# Editing a Nanobody Against Methylmalonyl-CoA Epimerase, Candidate by Candidate

The target is methylmalonyl-CoA epimerase from an unclassified Candidatus Aminicenantes bacterium.

Target sequence: MSRIKGLDHIAVAVRDLEEALKIWQEKLGLILEKVEEVESEGIKVAHLRTPEGFTIELMTPLVSGSSLEKFLAQKGEGLHHLCFEVEDIDQWEEDLTSRGISFLPGYPKAGSRQTIIAFVHPRSMTGVLVEFAQPKGSK

Starting nanobody, numbered sequentially along the chain: EVQLVESGGGLVQPGGSLRLSCVGSGRFSLYDYYGWYRQAPGQEPEFLARISDDGSTEYADSVKGRFTISRDLAKSTVYLQMDYLKPEDTAVYYCNADTPYLINDAWGQGTQVTVSS

Predicted starting complex, target first:
């Protein structure tokens, strides 16, 4: 049986990544570790690190028509999701499905930082968009 | 992920009323917004009404006060009550379901509404 191993990151939806970095990196002092394009999600992600090594992701749409662009139009900038690390995302999908929770269509698929990811709709998670991520090479 | 099927269209005289239904099968709860659009021949599609998962509604100015969107989540059904119909309301009416968490929204096949004396 697969289980949550920990909280992997918190993600924030932003319209302009460079302007957001002036706030999160420059004013708040978080460390910019890398900027990555995640083709499978149609997003550009800045990975910021706290002093204790926890990741904050700032996400902006890379392509027109992406789901993140729709989110920004409908919900605005702000908190987008929580992500939990799991050891075996395929087993986790089976376990959650048996408990009445389903991944969004099109998942699992490749995510940032060499992970395999899936999302669950907020309706199943008391209003919070939740991601699960399996690190590459984990199983 | 959801199949949407509209019904309730037909021929009605000016000033009349119709109630459209849109029944979803499959993962109806996957979506956060349900709405109605219409398209007349040679025209661009027109947004009419939307109902959100929290029950809030939005209407285009062209139908505000005449059309009412509602839903029955237990029946996976969305309704459009159309009152005081005018010849200008003649079009094919489409049901739509959308969510900010998926790229593609879902569309029905459409139902014809004709307002003519």

Every structure and every outcome below was computed, from predicted complexes judged at the binding interface, and none was measured in a laboratory.

## 1. Y33I and D53G

The first candidate changed Y33 in CDR1 to isoleucine and D53 in CDR2 to glycine. It ranked lower than the starting design, which remained the running best. In the start, binder Y33 packed against target Q74, and binder D53 formed a salt bridge with target R123. I33 made only marginal contact with Q74, and G53 touched nothing steadily. Binder D32 also lost its hydrogen bond to target H121, while L30 and L102 picked up packing on H121 and L104. The likely cost was the missing charge opposite R123, since glycine has no side chain to replace it, though the two edits were not separated.

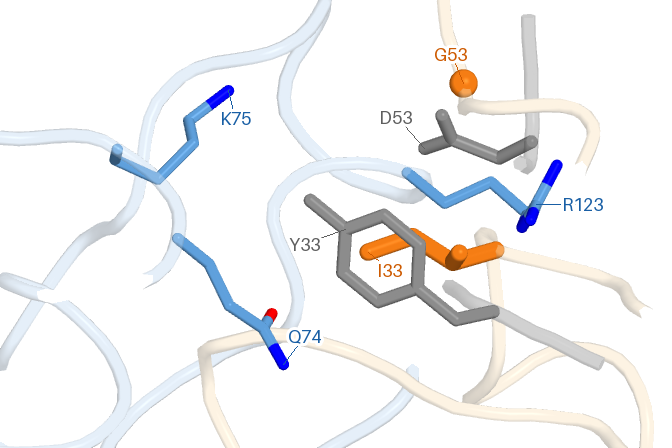
Close-up of Y33I and D53G near target residues Q74, K75 and R123, with the old side chains in gray, the new ones in orange and the target in blue. Each close-up shows one of several predicted models, with close polar atoms joined by dashes; a bond that most other predictions lack is treated as absent in the text.

## 2. D32R and Y33R

Here two neighbors in CDR1, D32 and Y33, both became arginine. Predicted affinity decreased sharply, and the starting design stayed in place. Binder D32 had held target H121 through a hydrogen bond and target R123 through a salt bridge, while Y33 had packed on Q74. The model could not place this variant reliably, so its new contacts cannot be read. One inference rests on charge alone: R32 would put a positive side chain where a negative one had paired with R123.

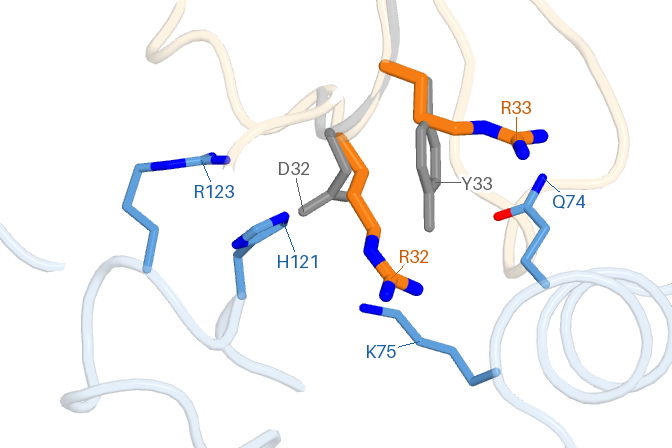
D32R and Y33R laid onto the earlier design's pose, near target residues Q74, H121 and R123.

## 3. L30Q, Y31E and D53S

This candidate altered two CDR1 positions, L30 to glutamine and Y31 to glutamate, along with D53 to serine in CDR2. It was predicted to bind far more weakly, so the running best was unchanged. Binder L30 had packed on target P105 and hydrogen-bonded through its backbone to H121; Y31 had made a backbone hydrogen bond to R123, and D53 a salt bridge to the same arginine. No trustworthy placement emerged for the variant. Swapping greasy L30 for polar glutamine probably suited P105 poorly, and serine cannot supply D53's charge, but the shares of the three edits are unknown.

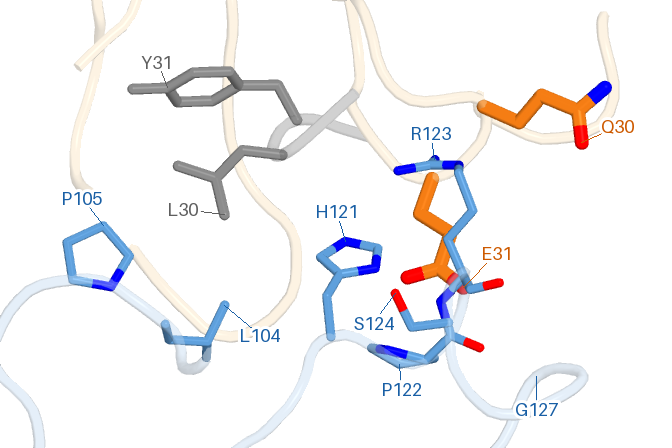
L30Q and Y31E laid onto the earlier design's pose, near target residues P105, H121 and R123.

## 4. P100E and L102V

Both edits fell in CDR3: P100 to glutamate and L102 to valine. The candidate ranked far lower, and the starting design was kept. Binder P100 had packed on target F71, Q74 and K75, on one of the target's helices. L102 had packed on P105 and made a backbone hydrogen bond to K70. The predicted pose was too uncertain to show what replaced these contacts, so they offer no firm explanation.

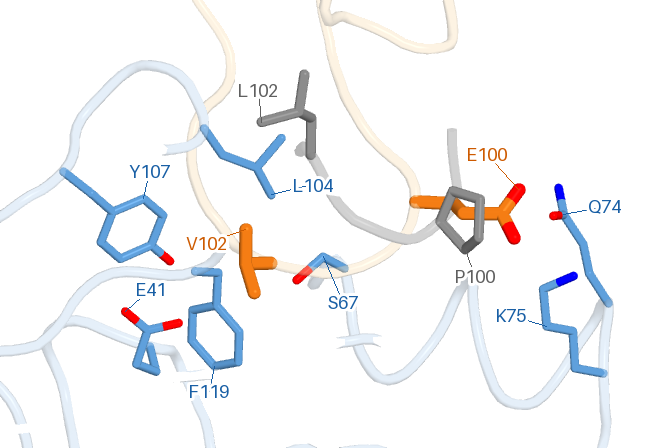
Close-up of P100E and L102V near target residues K75, L104, Y107 and F119.

## 5. Y31H and D98S

Next, Y31 in CDR1 became histidine and D98 in CDR3 became serine. The pair was predicted to be very harmful, leaving the starting design as the running best. Binder D98 had formed a salt bridge with target K70, and Y31 had reached R123 through its backbone. The variant's placement was again unreliable. Serine carries no charge to pair with K70, which may account for part of the drop, although Y31H changed at the same time.

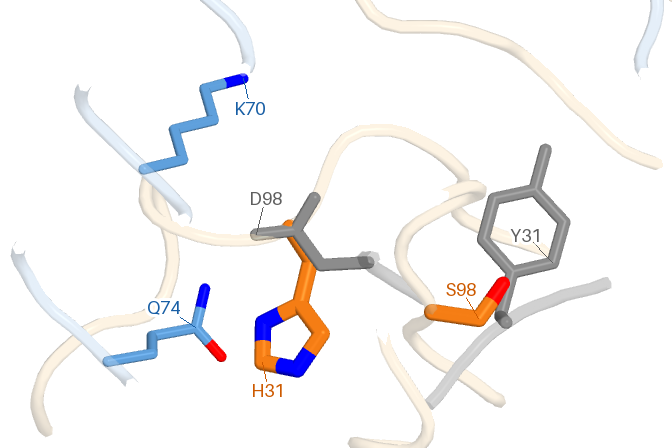
Close-up of D98S and Y31H near target residues K70 and Q74.

## 6. P100E, L102V and I103P

This candidate repeated P100E and L102V and added a third CDR3 edit, I103 to proline. Predicted affinity increased, and the triple variant became the running best. Binder E100 packed on target K70 and F71, V102 moved onto L104, Y107 and F119, and P103 packed on E41. Elsewhere, binder R27 gained a salt bridge with E93 and a hydrogen bond to the backbone of L104, and V2 packed on P105. Several backbone hydrogen bonds, from L30, Y31 and T99, disappeared.

Candidate 4 makes this comparison informative. The same two edits without I103P had fared far worse, so the proline made the difference in their company. Its rigidity may have favored the new loop arrangement, but that is an inference.

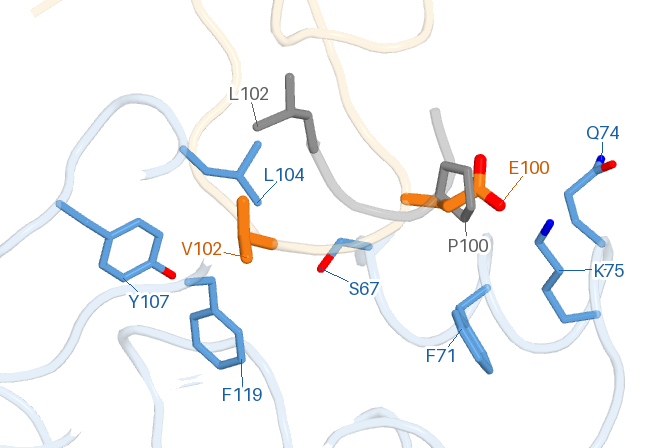
Close-up of P100E and L102V near target residues F71, L104, Y107 and F119.

## 7. D53E and N104D

From the new running best, D53 in CDR2 was changed to glutamate and N104 in CDR3 to aspartate. The modelled interaction got weaker, and neither edit was carried forward. E53 kept the salt bridge with target R123. Binder N104, by contrast, had hydrogen-bonded to K109 and to the backbone of P105 while packing on G106 and Y107; D104 kept none of this and only grazed K70. The loss at 104 is the more visible one. Charge alone does not explain it, because an acid might have been expected to suit K109.

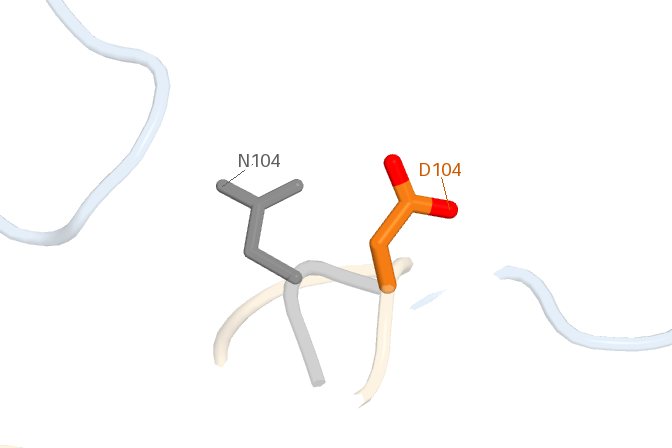
N104D, with the old binder laid onto the new pose; no target residue lies close enough to be drawn.

## 8. D32S, D53R and V102G

Three loops changed at once: D32 to serine in CDR1, D53 to arginine in CDR2 and V102 to glycine in CDR3. The candidate ranked far lower, and the winner of round 6 stayed in place. Binder D32 and D53 had both formed salt bridges with target R123, and V102 had packed on L104, Y107 and F119. No dependable pose was produced. Still, the chemistry looks unfavorable throughout: one acid was neutralized, another was replaced by a charge like R123's own, and glycine left nothing to fill the greasy patch.

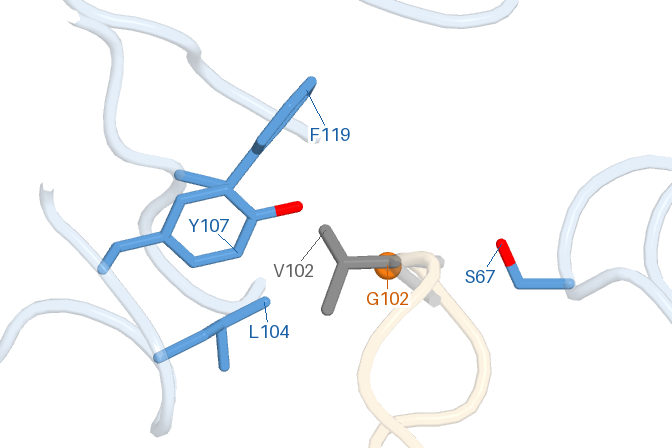
Close-up of V102G near target residues L104, Y107 and F119.

## 9. R27I, Y31L and Y101N

R27 and Y31 in CDR1 became isoleucine and leucine, and Y101 in CDR3 became asparagine. Together they were predicted to be strongly harmful, and the running best did not move. Binder R27 had paired with target E93, hydrogen-bonded to the backbone of F103, L104 and Y107, and packed on P105. Y31 had also packed on P105, while Y101 had covered F71, H121, P122 and L129. The variant had no reliable placement. Isoleucine cannot replace arginine's charge or hydrogen bonds, and asparagine is a small, polar substitute for an aromatic ring.

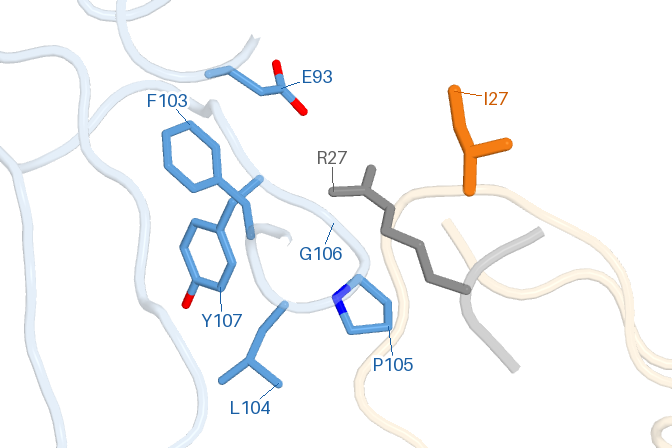
R27I laid onto the earlier design's pose, near target residues E93, F103, L104, P105 and Y107.

## 10. S29P and V102I

This candidate paired S29 to proline in CDR1 with V102 to isoleucine in CDR3. It was predicted to bind more weakly, so the running best was retained. P29 preserved the backbone hydrogen bond to target R123. I102 held on to L104 but exchanged Y107 and F119 for P105 and a backbone hydrogen bond to K70. Binder P103 also came away from E41, and V2 from P105. Isoleucine's extra bulk may have fitted the valine site poorly, even though it is just as greasy.

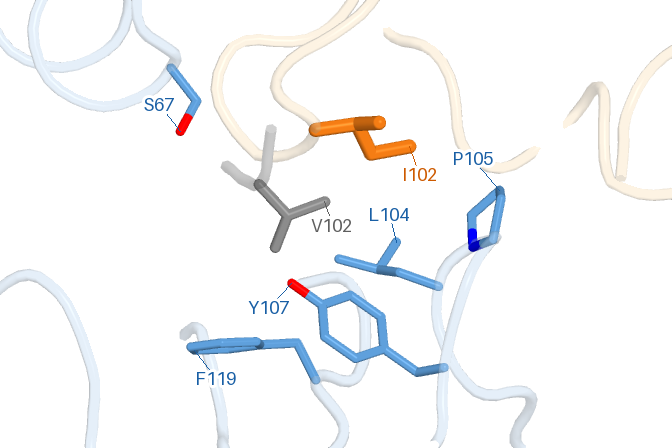
Close-up of V102I near target residues L104, P105, Y107 and F119.

## 11. Y31F and D105E

Y31 in CDR1 became phenylalanine, and D105 in CDR3 became glutamate. Despite their modest appearance, the edits sent predicted affinity down steeply, and the running best stood. F31 still packed on target P105, as Y31 had, and residue 105 of the binder had no steady target contact before or after. The visible losses lay elsewhere: binder E100 left K70 and F71, and V102 left L104. The contacts at the edited positions do not explain so large a drop.

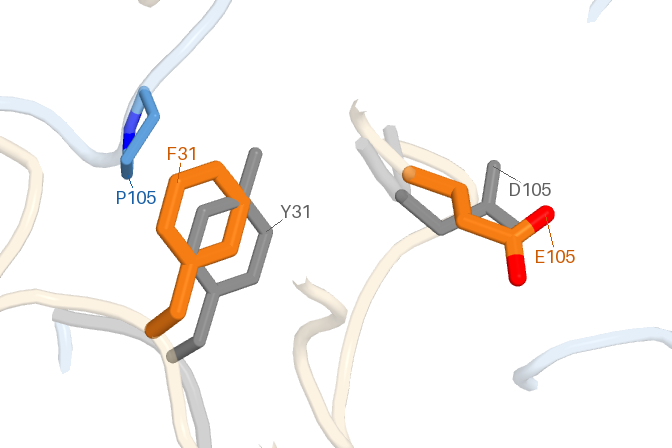
Close-up of Y31F and D105E near target residue P105.

## 12. R27F and E100R

Here R27 in CDR1 became phenylalanine and E100 in CDR3 became arginine. The candidate ranked lower, and the running best was left as it was. F27 made no steady contact, giving up the salt bridge with target E93, the backbone hydrogen bonds and the packing on P105. R100 still packed on K70 and F71 and added K75, but this brought two positive charges close together. Losing a charge partner at 27 and gaining a like-charged neighbor at 100 would both be expected to hurt; their shares cannot be told apart.

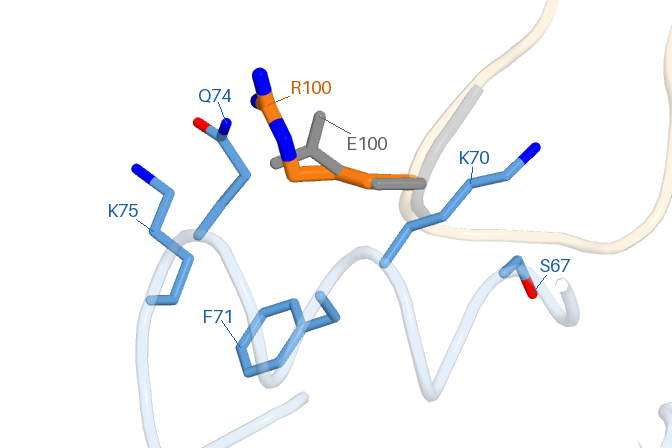
Close-up of E100R near target residues K70, F71, Q74 and K75.

## 13. Y101W and N104A

Two CDR3 edits came next, Y101 to tryptophan and N104 to alanine. The pair was predicted to be helpful and became the running best. W101 kept all of Y101's packing, on target F71, H121, P122 and L129, and extended it to K75. A104 gave up the polar contacts of N104 and packed on P105 instead. Binder Y33 gained a hydrogen bond to Q74, and E100 a salt bridge with K75. Tryptophan's larger aromatic surface plausibly helped, but no candidate tested it without N104A.

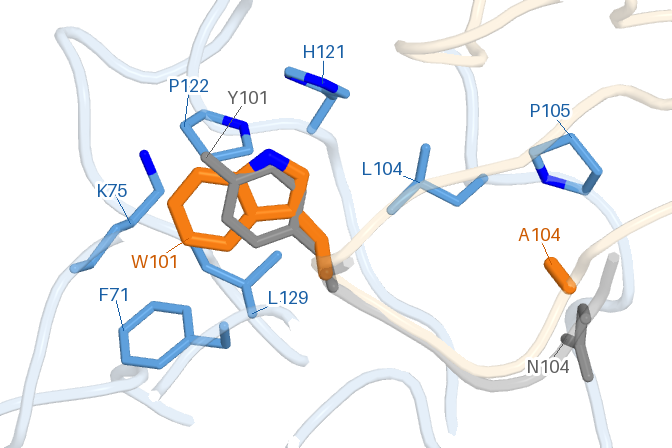
Close-up of Y101W and N104A near target residues F71, K75, P105, H121, P122 and L129.

## 14. R27I, Y31S and Y33L

Three CDR1 positions changed: R27 to isoleucine, Y31 to serine and Y33 to leucine. The modelled interaction became much weaker, and the previous candidate remained the running best. Binder R27 had still been paired with target E93 and bonded to the backbone of nearby loop residues, Y31 had packed on P105, and Y33 had hydrogen-bonded to Q74. The new pose was too uncertain to interpret. Neither isoleucine nor leucine can form the side-chain hydrogen bonds that were available before, which fits the decline.

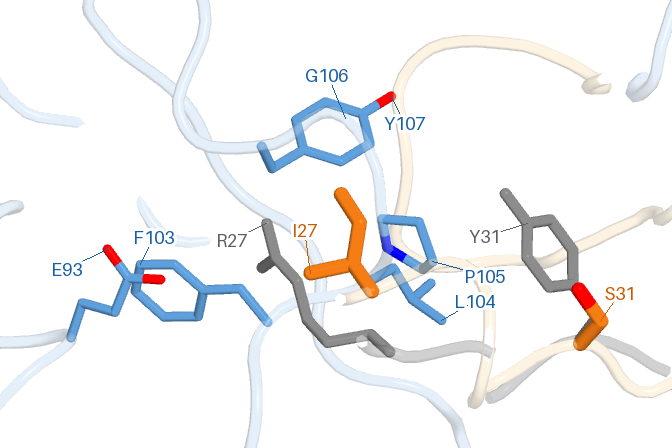
R27I and Y31S laid onto the earlier design's pose, near target residues E93, F103, L104, P105 and Y107.

## 15. S29G and V102L

S29 in CDR1 became glycine, while V102 in CDR3 went back to the leucine of the starting design. Predicted affinity decreased, and the running best was kept. G29 retained the backbone hydrogen bond to target R123. L102 traded its packing on L104, Y107 and F119 for packing on P105 and a backbone hydrogen bond to K70. Binder R27 also lost its salt bridge with E93. As with isoleucine, the larger side chain did not keep valine's set of contacts.

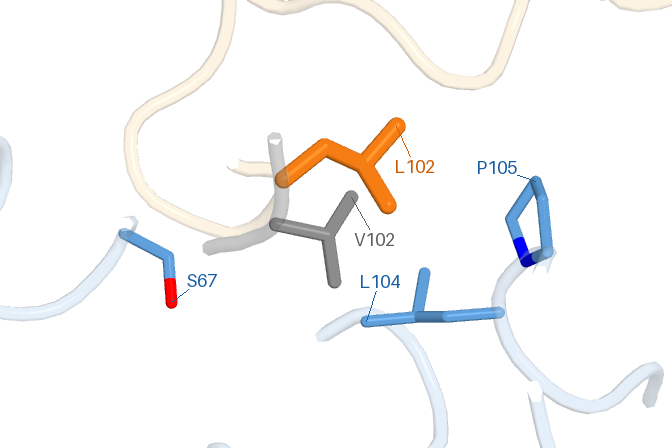
V102L, with the old binder laid onto the new pose, near target residues L104 and P105.

## 16. Y33F and T99L

Y33 in CDR1 became phenylalanine, and T99 in CDR3 became leucine. This candidate ranked far lower and was set aside. F33 had no steady contact, whereas binder Y33 had hydrogen-bonded to target Q74; phenylalanine lacks the hydroxyl group, a likely part of the cause. L99 did gain packing on L104, where T99 had made only a faint contact with S67. Even so, S29 lost its backbone hydrogen bond to R123, L30 left L104 and E100 left K70.

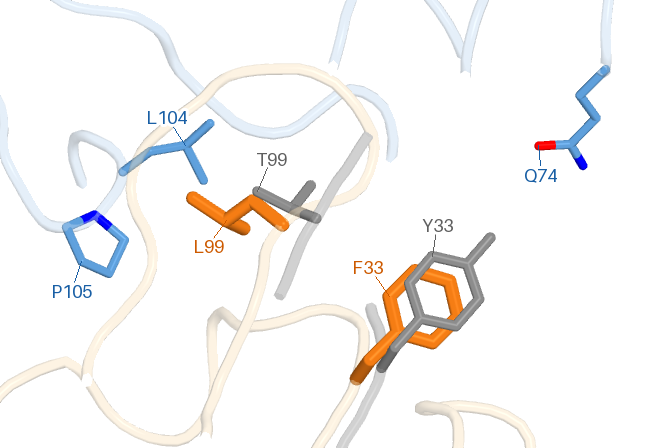
Close-up of T99L and Y33F near target residues Q74, L104 and P105.

## 17. D53Y and E100I

D53 in CDR2 became tyrosine, and E100 in CDR3 became isoleucine. The candidate was predicted to bind more tightly and took over as the running best. Y53 replaced the salt bridge to target R123 with packing on the same residue. I100 gave up the salt bridge with K75 but packed on K70, F71, Q74 and K75. Binder Y31 regained a backbone hydrogen bond to R123, and D32 stopped packing on H121. Greasy contact seems to have made up for the lost charges, though which edit contributed more is unknown.

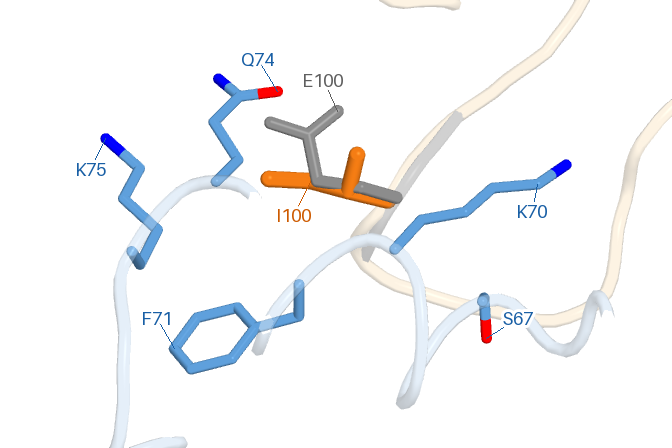
Close-up of E100I near target residues K70, F71, Q74 and K75.

## 18. S29E, V102F and P103G

The last candidate changed S29 to glutamate in CDR1, and V102 and P103 to phenylalanine and glycine in CDR3. It was predicted to be very harmful, and the running best held. E29 kept the backbone hydrogen bond to target R123. F102 packed on L104 and P105 but lost Y107 and F119, and G103 exchanged its packing on E41 for a backbone hydrogen bond to K70. Binder R27 lost its salt bridge with E93 as well. Phenylalanine was probably too large for the valine site.

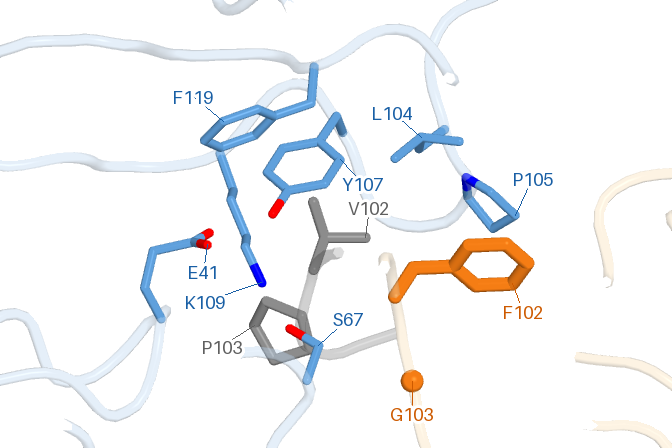
Close-up of V102F and P103G near target residues E41, L104, P105, Y107 and F119.

## What this target wants from a binder

The best design overall was candidate 17, which ranked far above the start. It carries D53Y, P100I, Y101W, L102V, I103P and N104A.

Final sequence: EVQLVESGGGLVQPGGSLRLSCVGSGRFSLYDYYGWYRQAPGQEPEFLARISYDGSTEYADSVKGRFTISRDLAKSTVYLQMDYLKPEDTAVYYCNADTIWVPADAWGQGTQVTVSS

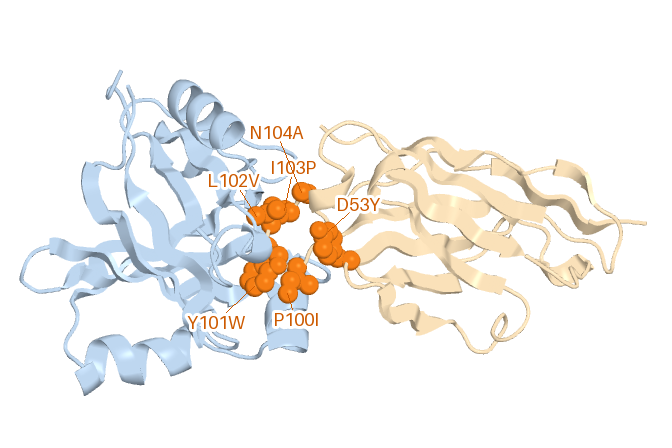
The whole final complex, with the target in pale blue, the binder in pale orange and the side chains that differ from the start shown as orange spheres.

The predictions favor a CDR3 that is mostly greasy and closely fitted. Position 102 gives the most consistent lesson: valine packed on target L104, Y107 and F119, and every candidate that replaced it with glycine, isoleucine, leucine or phenylalanine ranked lower, always alongside other edits. Proline at 103 is the best-isolated gain, at least beside E100 and V102. At 101, a broad aromatic side chain suits F71, H121, P122 and L129. At 100, isoleucine was in the best design, while arginine, next to K75, was in a weaker one.

In CDR1, the predictions favor keeping R27 for target E93 and the nearby loop backbone, D32 for H121 and R123, and Y33 for Q74. No replacement tried at these positions appeared in an improved candidate. The same holds for Y31, although its contacts explain less. D98, opposite K70, also looks worth keeping, on the evidence of a single paired test.

Position 53 sits against R123. Glycine, serine, glutamate and arginine there all appeared in weaker candidates, and tyrosine in a stronger one, so packing may serve as well as charge. The main things to avoid are positive charges facing R123 or K75, oversized side chains at 102, and the loss of R27's polar contacts. Because most edits were tested in company, these remain preferences of the model, to be checked one at a time.